Substitutions in a minibinder against a tellurite resistance protein B-like protein

The target was a putative tellurite resistance protein B-like protein from Celerinatantimonas.

Target sequence: MLETLQQFIRDAFGSDEQQSQSPEEQLRLATAALLIQVSGADANESGEEQSVIYHQLSQLLSLTREESRALYIQAQKATEKSVSVYEFTHLVKELEYEKRYKMILALWQVAYADNNLDPHEEALIRKIADLVYLDHSDYIRAKLSAQPND

Starting binder sequence: DFRRRAREGREVLQQLAMEAIEYRRRSIEARRSGDPAYLELLRKYNETEAKLRRAERALDRFIRDYEEAQAQ

All structures and outcomes here came from computational predictions, not from measurements.

The first design gave the binder glutamine in place of Arg7, isoleucine in place of Leu13, arginine in place of Ala20 and alanine in place of Glu49, which hurt predicted binding badly. The binder no longer had a reliable placement. Its Glu49 had hydrogen-bonded to the side chain and backbone of target Ser137, which alanine's methyl group cannot do, though any of the four substitutions could have contributed.

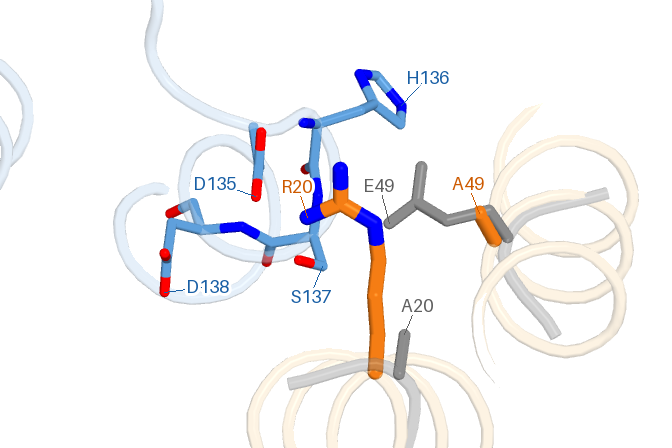
Arginine in place of Ala20 and alanine in place of Glu49, overlaid on the starting pose near target Asp135 to Asp138, with old side chains gray, new ones orange and target residues blue. Throughout, dashed lines are the polar contacts of just the one model drawn; a bond that most other predictions lack is treated as absent in the text.

When asparagine in place of Arg7 was modeled, the complex was destabilized relative to the parent, meaning the best design so far. Both side chains only grazed target Asp150, and binder Leu52 gained packing against target His136, so the contacts did not explain the decline.

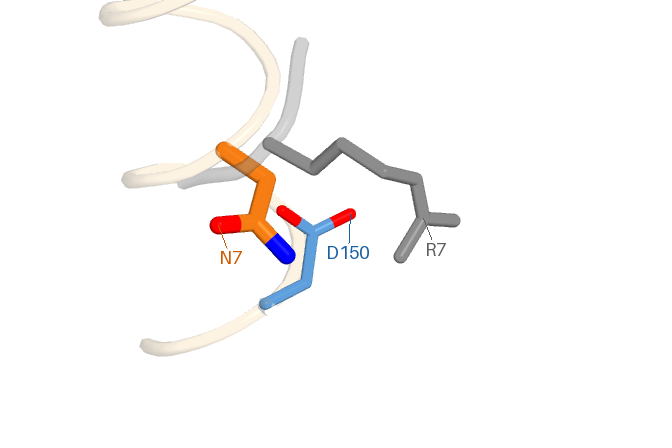
Asparagine in place of Arg7, near target Asp150.

Predicted binding with glutamate in place of Ile21 was severely impaired, with no dependable pose. The isoleucine had rested against target Ser137, Asp138 and Arg141. Glutamate probably sacrificed that packing while bringing a negative charge close to Asp138.

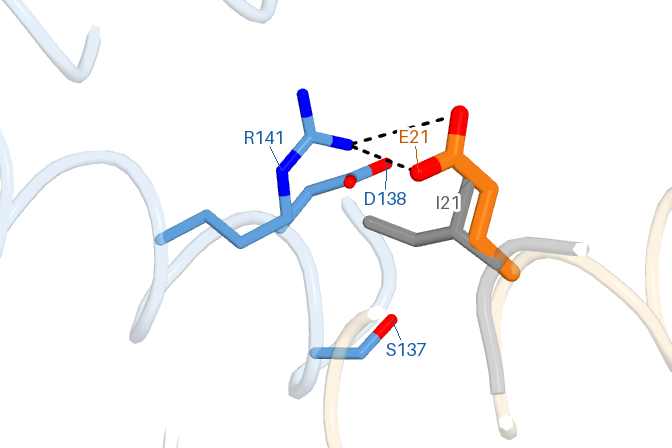
Glutamate in place of Ile21, with target Ser137, Asp138 and Arg141.

Putting phenylalanine in place of Ala20 was predicted to make binding much weaker. The alanine had lightly touched target Ser137, and the loss of a clear pose suggested too little room for an aromatic ring.

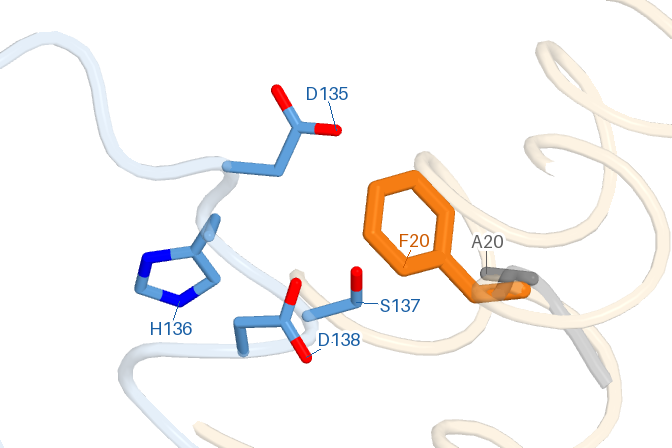
Phenylalanine in place of Ala20, overlaid on the parent's pose near target Asp135 to Asp138.

With leucine in place of Gln14, the modeled binder appeared to hold the target more tightly. Glutamine, on the binder's first helix, had hardly reached target Leu144, whereas leucine packed against it. Pairing the two nonpolar side chains plausibly shielded more hydrophobic surface from water. This design became the parent.

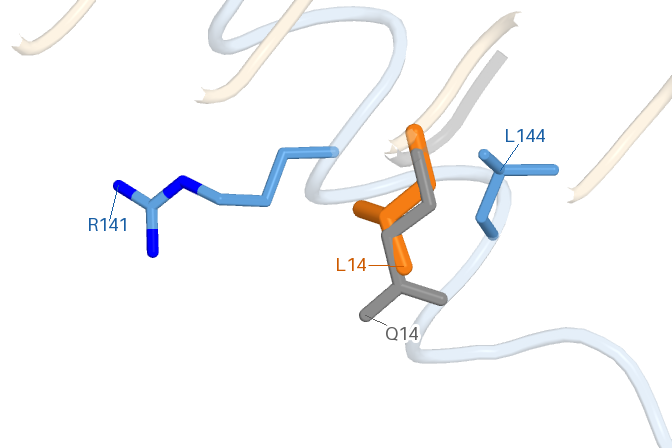
Leucine in place of Gln14, with target Arg141 and Leu144.

The design with glutamate in place of Arg10 showed a large loss of predicted affinity and could not be placed reliably. Arginine had lain against target Leu144. Glutamate offers a shorter hydrocarbon stretch for packing, and its charge may have been unwelcome near target Asp150.

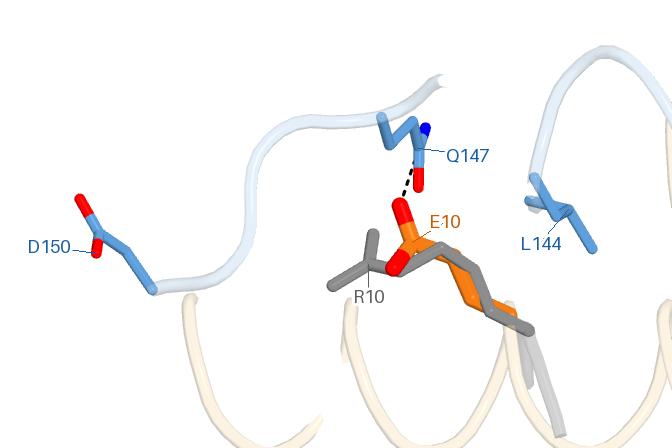
Glutamate in place of Arg10, with target Leu144, Gln147 and Asp150.

Combining valine in place of Ala6, isoleucine in place of Leu13, glutamine in place of Leu14 and asparagine in place of Ala37 greatly hurt predicted binding and left the pose uncertain. This removed the new leucine beside target Leu144, but the starting binder had docked with Gln14, so the other substitutions probably mattered too. Of those binder residues, only Leu13 had made steady contact, brushing target Ile140 and Leu144.

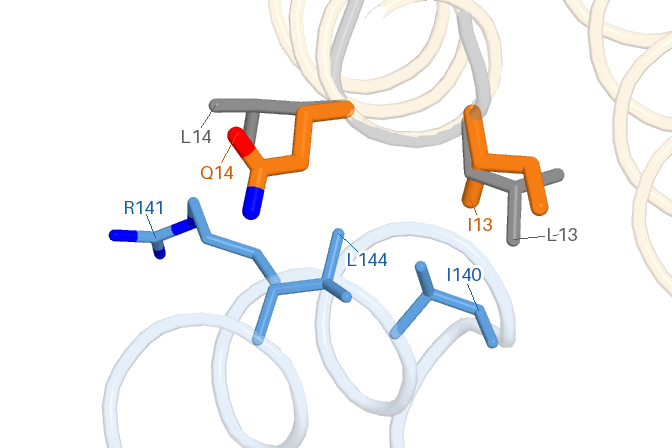
Glutamine in place of Leu14 and isoleucine in place of Leu13, overlaid near target Ile140, Arg141 and Leu144.

Modeling aspartate in place of Glu56 destabilized the complex. On the binder's second helix, either acid formed a salt bridge with target Arg126, hydrogen-bonded to His136 and packed against Ile140. The contacts thus gave no explanation, although aspartate, one methylene shorter, may have reached these partners less comfortably.

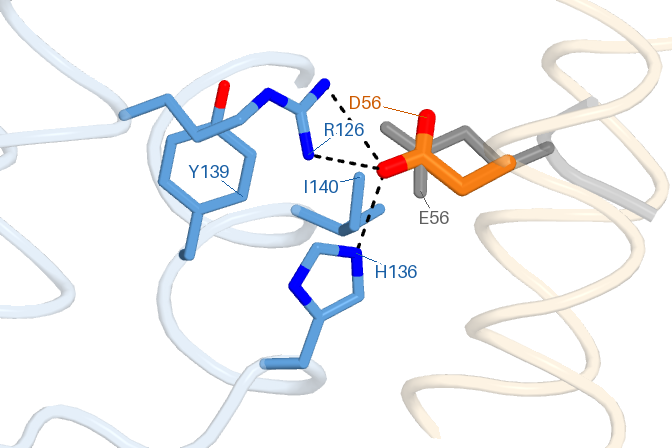
Aspartate in place of Glu56, with target Arg126, His136 and Ile140.

Computed binding was sharply impaired by valine in place of both Arg10 and Arg24, lysine in place of Leu52 and glutamine in place of Glu56. No convincing pose emerged. The design removed the charges behind the salt bridges from binder Arg24 to target Asp135 and Asp138, and from binder Glu56 to target Arg126. It also put a charge where Leu52 had nestled against target His136, Ser137 and Ile140. These likely costs could not be separated.

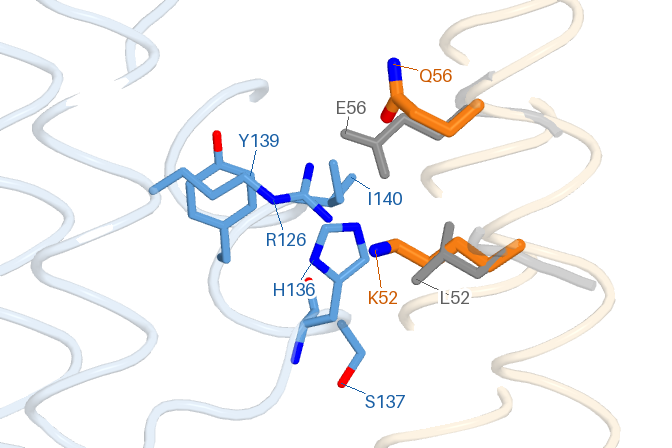
Glutamine in place of Glu56 and lysine in place of Leu52, overlaid near target Arg126, His136, Ser137 and Ile140.

Introducing asparagine in place of Arg10, histidine in place of both Ala20 and Arg53, and tyrosine in place of Arg24 was predicted to make binding far weaker, with no settled placement. Tyrosine could not replace arginine's charge pairing with target Asp135 and Asp138, and histidine again put a ring at binder position 20. Either may have contributed.

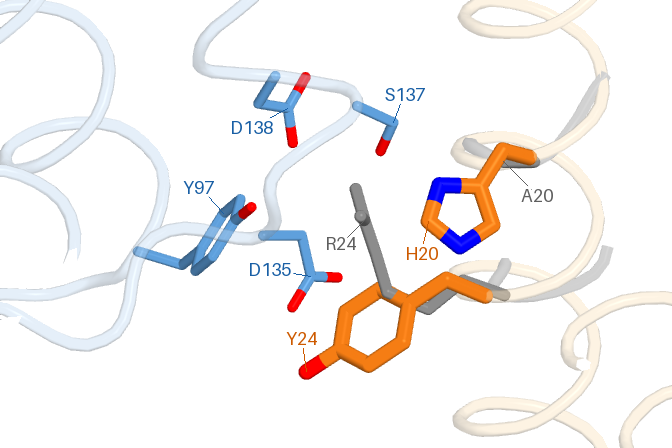
Tyrosine in place of Arg24 and histidine in place of Ala20, overlaid near target Tyr97, Asp135, Ser137 and Asp138.

With arginine in place of Glu67, the modeled binder appeared to bind about as tightly. Neither residue made lasting contact with the target, which probably explained the tolerance for charge reversal. The parent was kept.

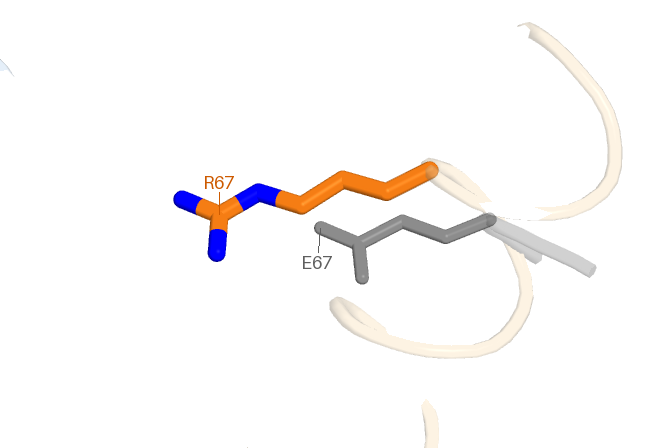
Arginine in place of Glu67, with no target residue close enough to draw.

A design carrying isoleucine in place of both Leu14 and Arg53, leucine in place of Ile21 and aspartate in place of Glu49 suffered a steep loss of predicted affinity and had no trustworthy pose. Three substitutions were conservative, but altered branching or reach could have spoiled the fit around target Leu144 and Ser137. The fourth removed the arginine lying against target His136.

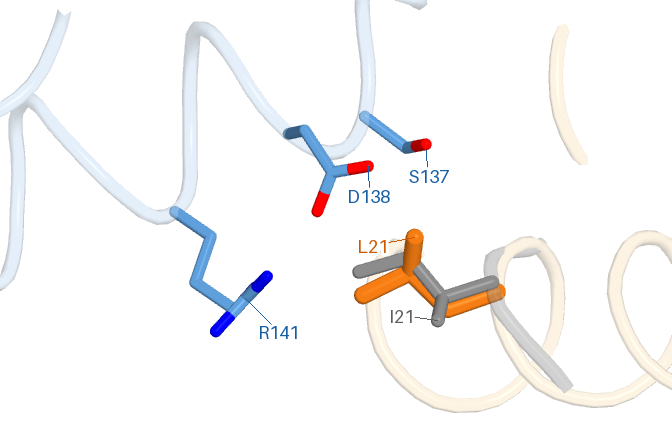
Leucine in place of Ile21, overlaid near target Ser137, Asp138 and Arg141.

Proline in place of Ala17 hurt predicted binding severely, leaving the placement unresolved. The small alanine had sat against target Ser137. Proline lacks the backbone amide hydrogen that a helix uses, so it probably distorted the first helix right at this contact.

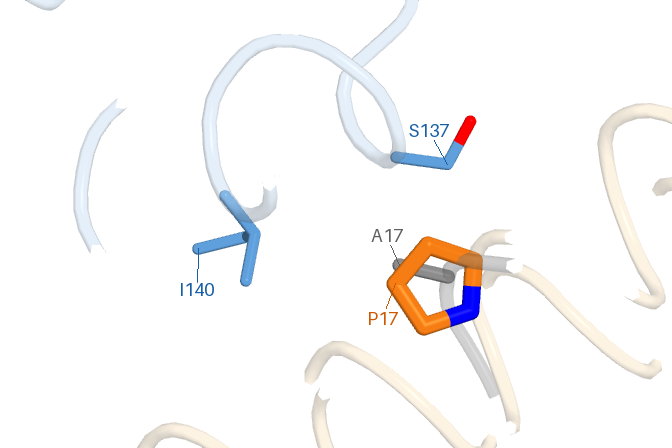
Proline in place of Ala17, with target Ser137 and Ile140.

When lysine in place of Arg10, alanine in place of Leu14, isoleucine in place of Arg24 and arginine in place of Glu56 were modeled, the complex was strongly destabilized and its geometry uncertain. Possible causes included less packing around target Leu144, lost salt bridges to target Asp135 and Asp138, and a positive charge facing target Arg126.

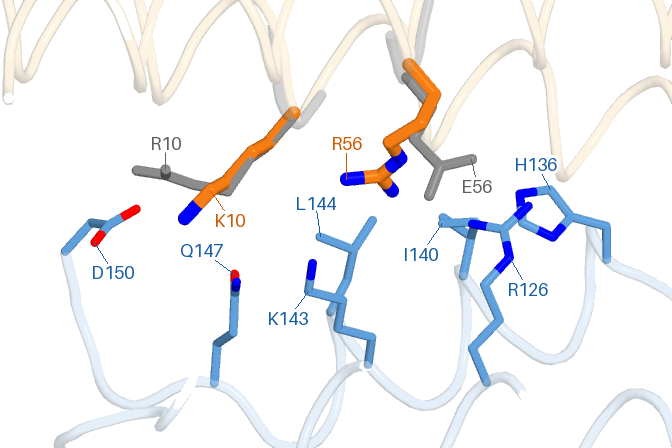
Arginine in place of Glu56 and lysine in place of Arg10, overlaid near target Arg126, His136, Leu144 and Asp150.

Predicted binding with methionine in place of Leu13, proline in place of Ile21, glycine in place of Glu49 and lysine in place of Arg53 was heavily impaired, and no clear pose remained. Binder Ile21 and Glu49 had both engaged target Ser137. Since proline and glycine also tend to destabilize helices, the fold may have suffered along with the contacts.

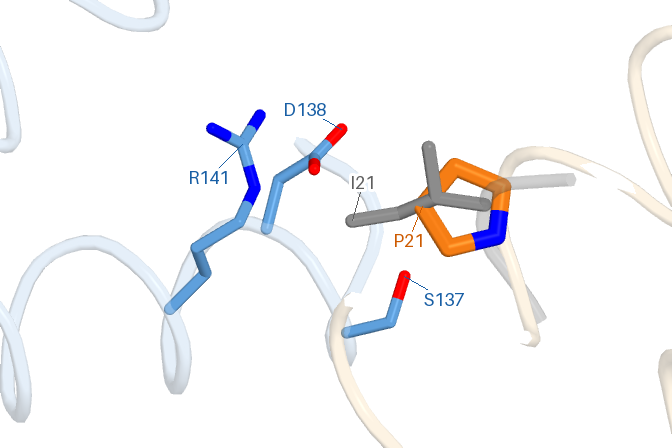
Proline in place of Ile21, with target Ser137, Asp138 and Arg141.

Adding isoleucine in place of both Leu14 and Arg53, alanine in place of Leu52 and phenylalanine in place of Glu56 was predicted to weaken binding greatly. The binder could not be docked with confidence. Alanine offered less bulk against target Ile140, and phenylalanine could not reproduce glutamate's polar bonds to target Arg126 and His136, though neither effect was isolated.

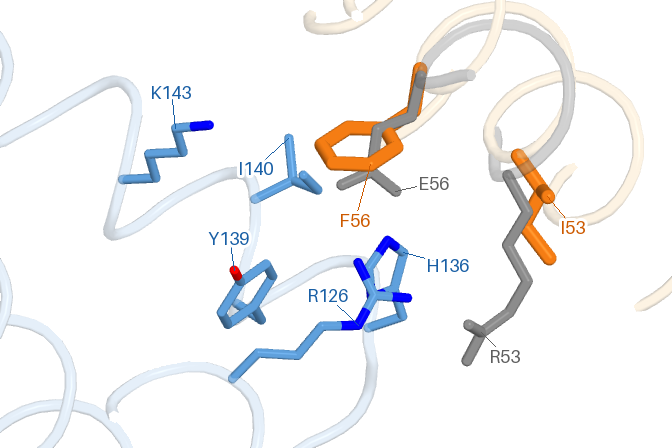
Phenylalanine in place of Glu56 and isoleucine in place of Arg53, overlaid near target Arg126, His136 and Ile140.

With alanine in place of Glu11, phenylalanine in place of Tyr45, arginine in place of Asn46 and arginine in place of Glu67, the modeled binder appeared to bind far more tightly. Phe45 packed against target Asp135, which tyrosine had only skimmed. Binder Glu49 gained a hydrogen bond to the backbone of target His136 and packing against Ser137, while binder Arg24 lost its packing against target Asp135.

The other three substituted positions made no steady target contact. A closer fit or a more positive binder near the target's aspartates might have helped, but no single substitution could be credited, and Arg67 alone had been neutral. This design became the parent.

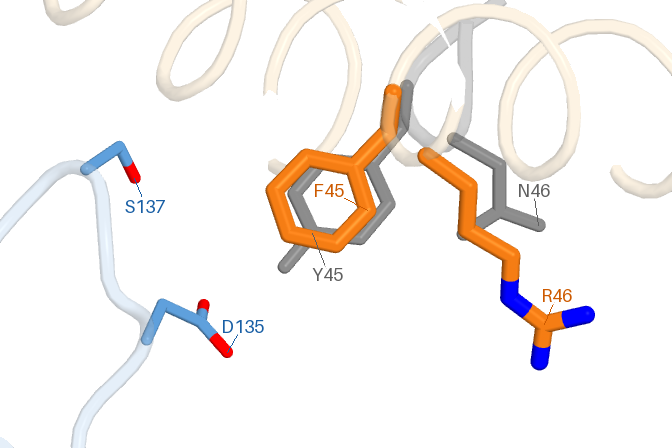
Phenylalanine in place of Tyr45 and arginine in place of Asn46, with target Asp135 and Ser137.

On this parent, aspartate in place of Glu56 gave a large loss of predicted affinity. It kept the hydrogen bond to target His136 but lost the salt bridge to Arg126 and the packing against Ile140. Aspartate had now fallen short in two backgrounds, suggesting that reach mattered as well as charge.

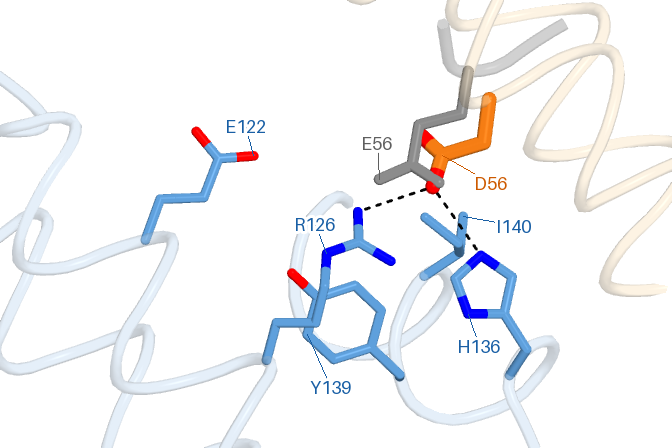
Aspartate in place of Glu56, with target Glu122, Arg126, His136 and Ile140.

Leucine in place of Asp60 was roughly neutral for predicted binding. Aspartate had made no stable contact, and leucine only brushed target Glu122 and Lys143, apparently too lightly to matter. It was not carried forward.

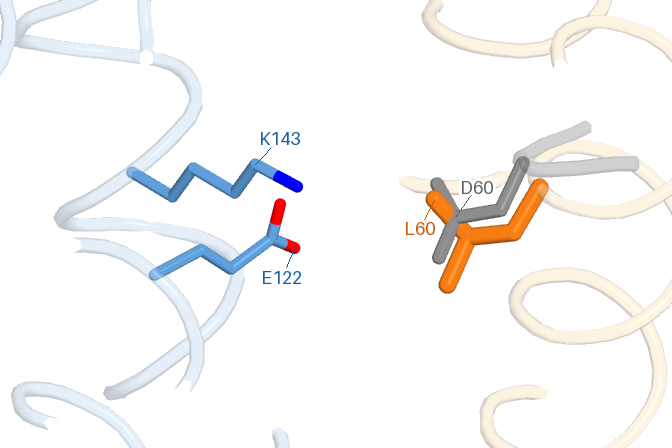
Leucine in place of Asp60, with target Glu122 and Lys143.

The best design overall combined Leu14 with Ala11, Phe45, Arg46 and Arg67. It had a confidently modeled interface and was predicted to bind far better than the starting binder.

Final binder sequence: DFRRRAREGRAVLLQLAMEAIEYRRRSIEARRSGDPAYLELLRKFRETEAKLRRAERALDRFIRDYREAQAQ

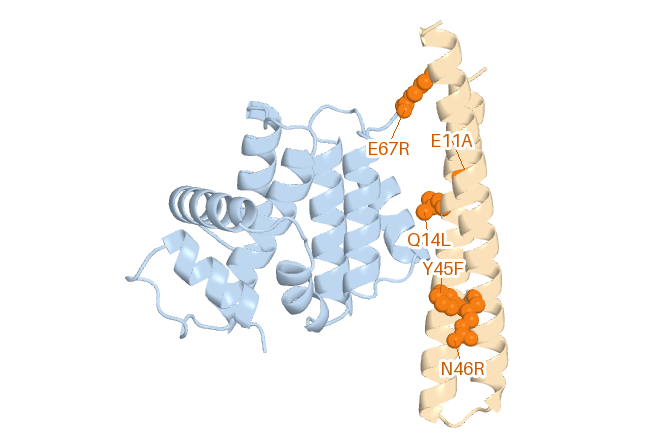
The final complex, with the target pale blue, the binder pale orange and side chains that differ from the start as orange spheres.

On the binder's first helix, the predictions favored nonpolar Leu14 and long Arg10 against target Leu144, with Arg10 also pairing with target Asp150 in the final model. They favored small alanines at 17 and 20 beside target Ser137, hydrophobic Ile21 against target Ser137, Asp138 and Arg141, and positive Arg24 opposite target Asp135. Binder Met18 also lay against target Arg141.

On the second helix, they favored the full length of Glu56 for reaching target Arg126, His136 and Ile140. The best model also used binder Glu49 to hydrogen-bond to target His136 and Ser137, binder Leu52 and Arg53 to pack around His136, and aromatic Phe45 against target Asp135. These four positions, like Arg24, were only changed in groups, so their individual requirements were less certain. The predictions argued against proline in the contact helix, a bulky ring at 20, glutamate at 10 or 21, and a shorter acid at 56.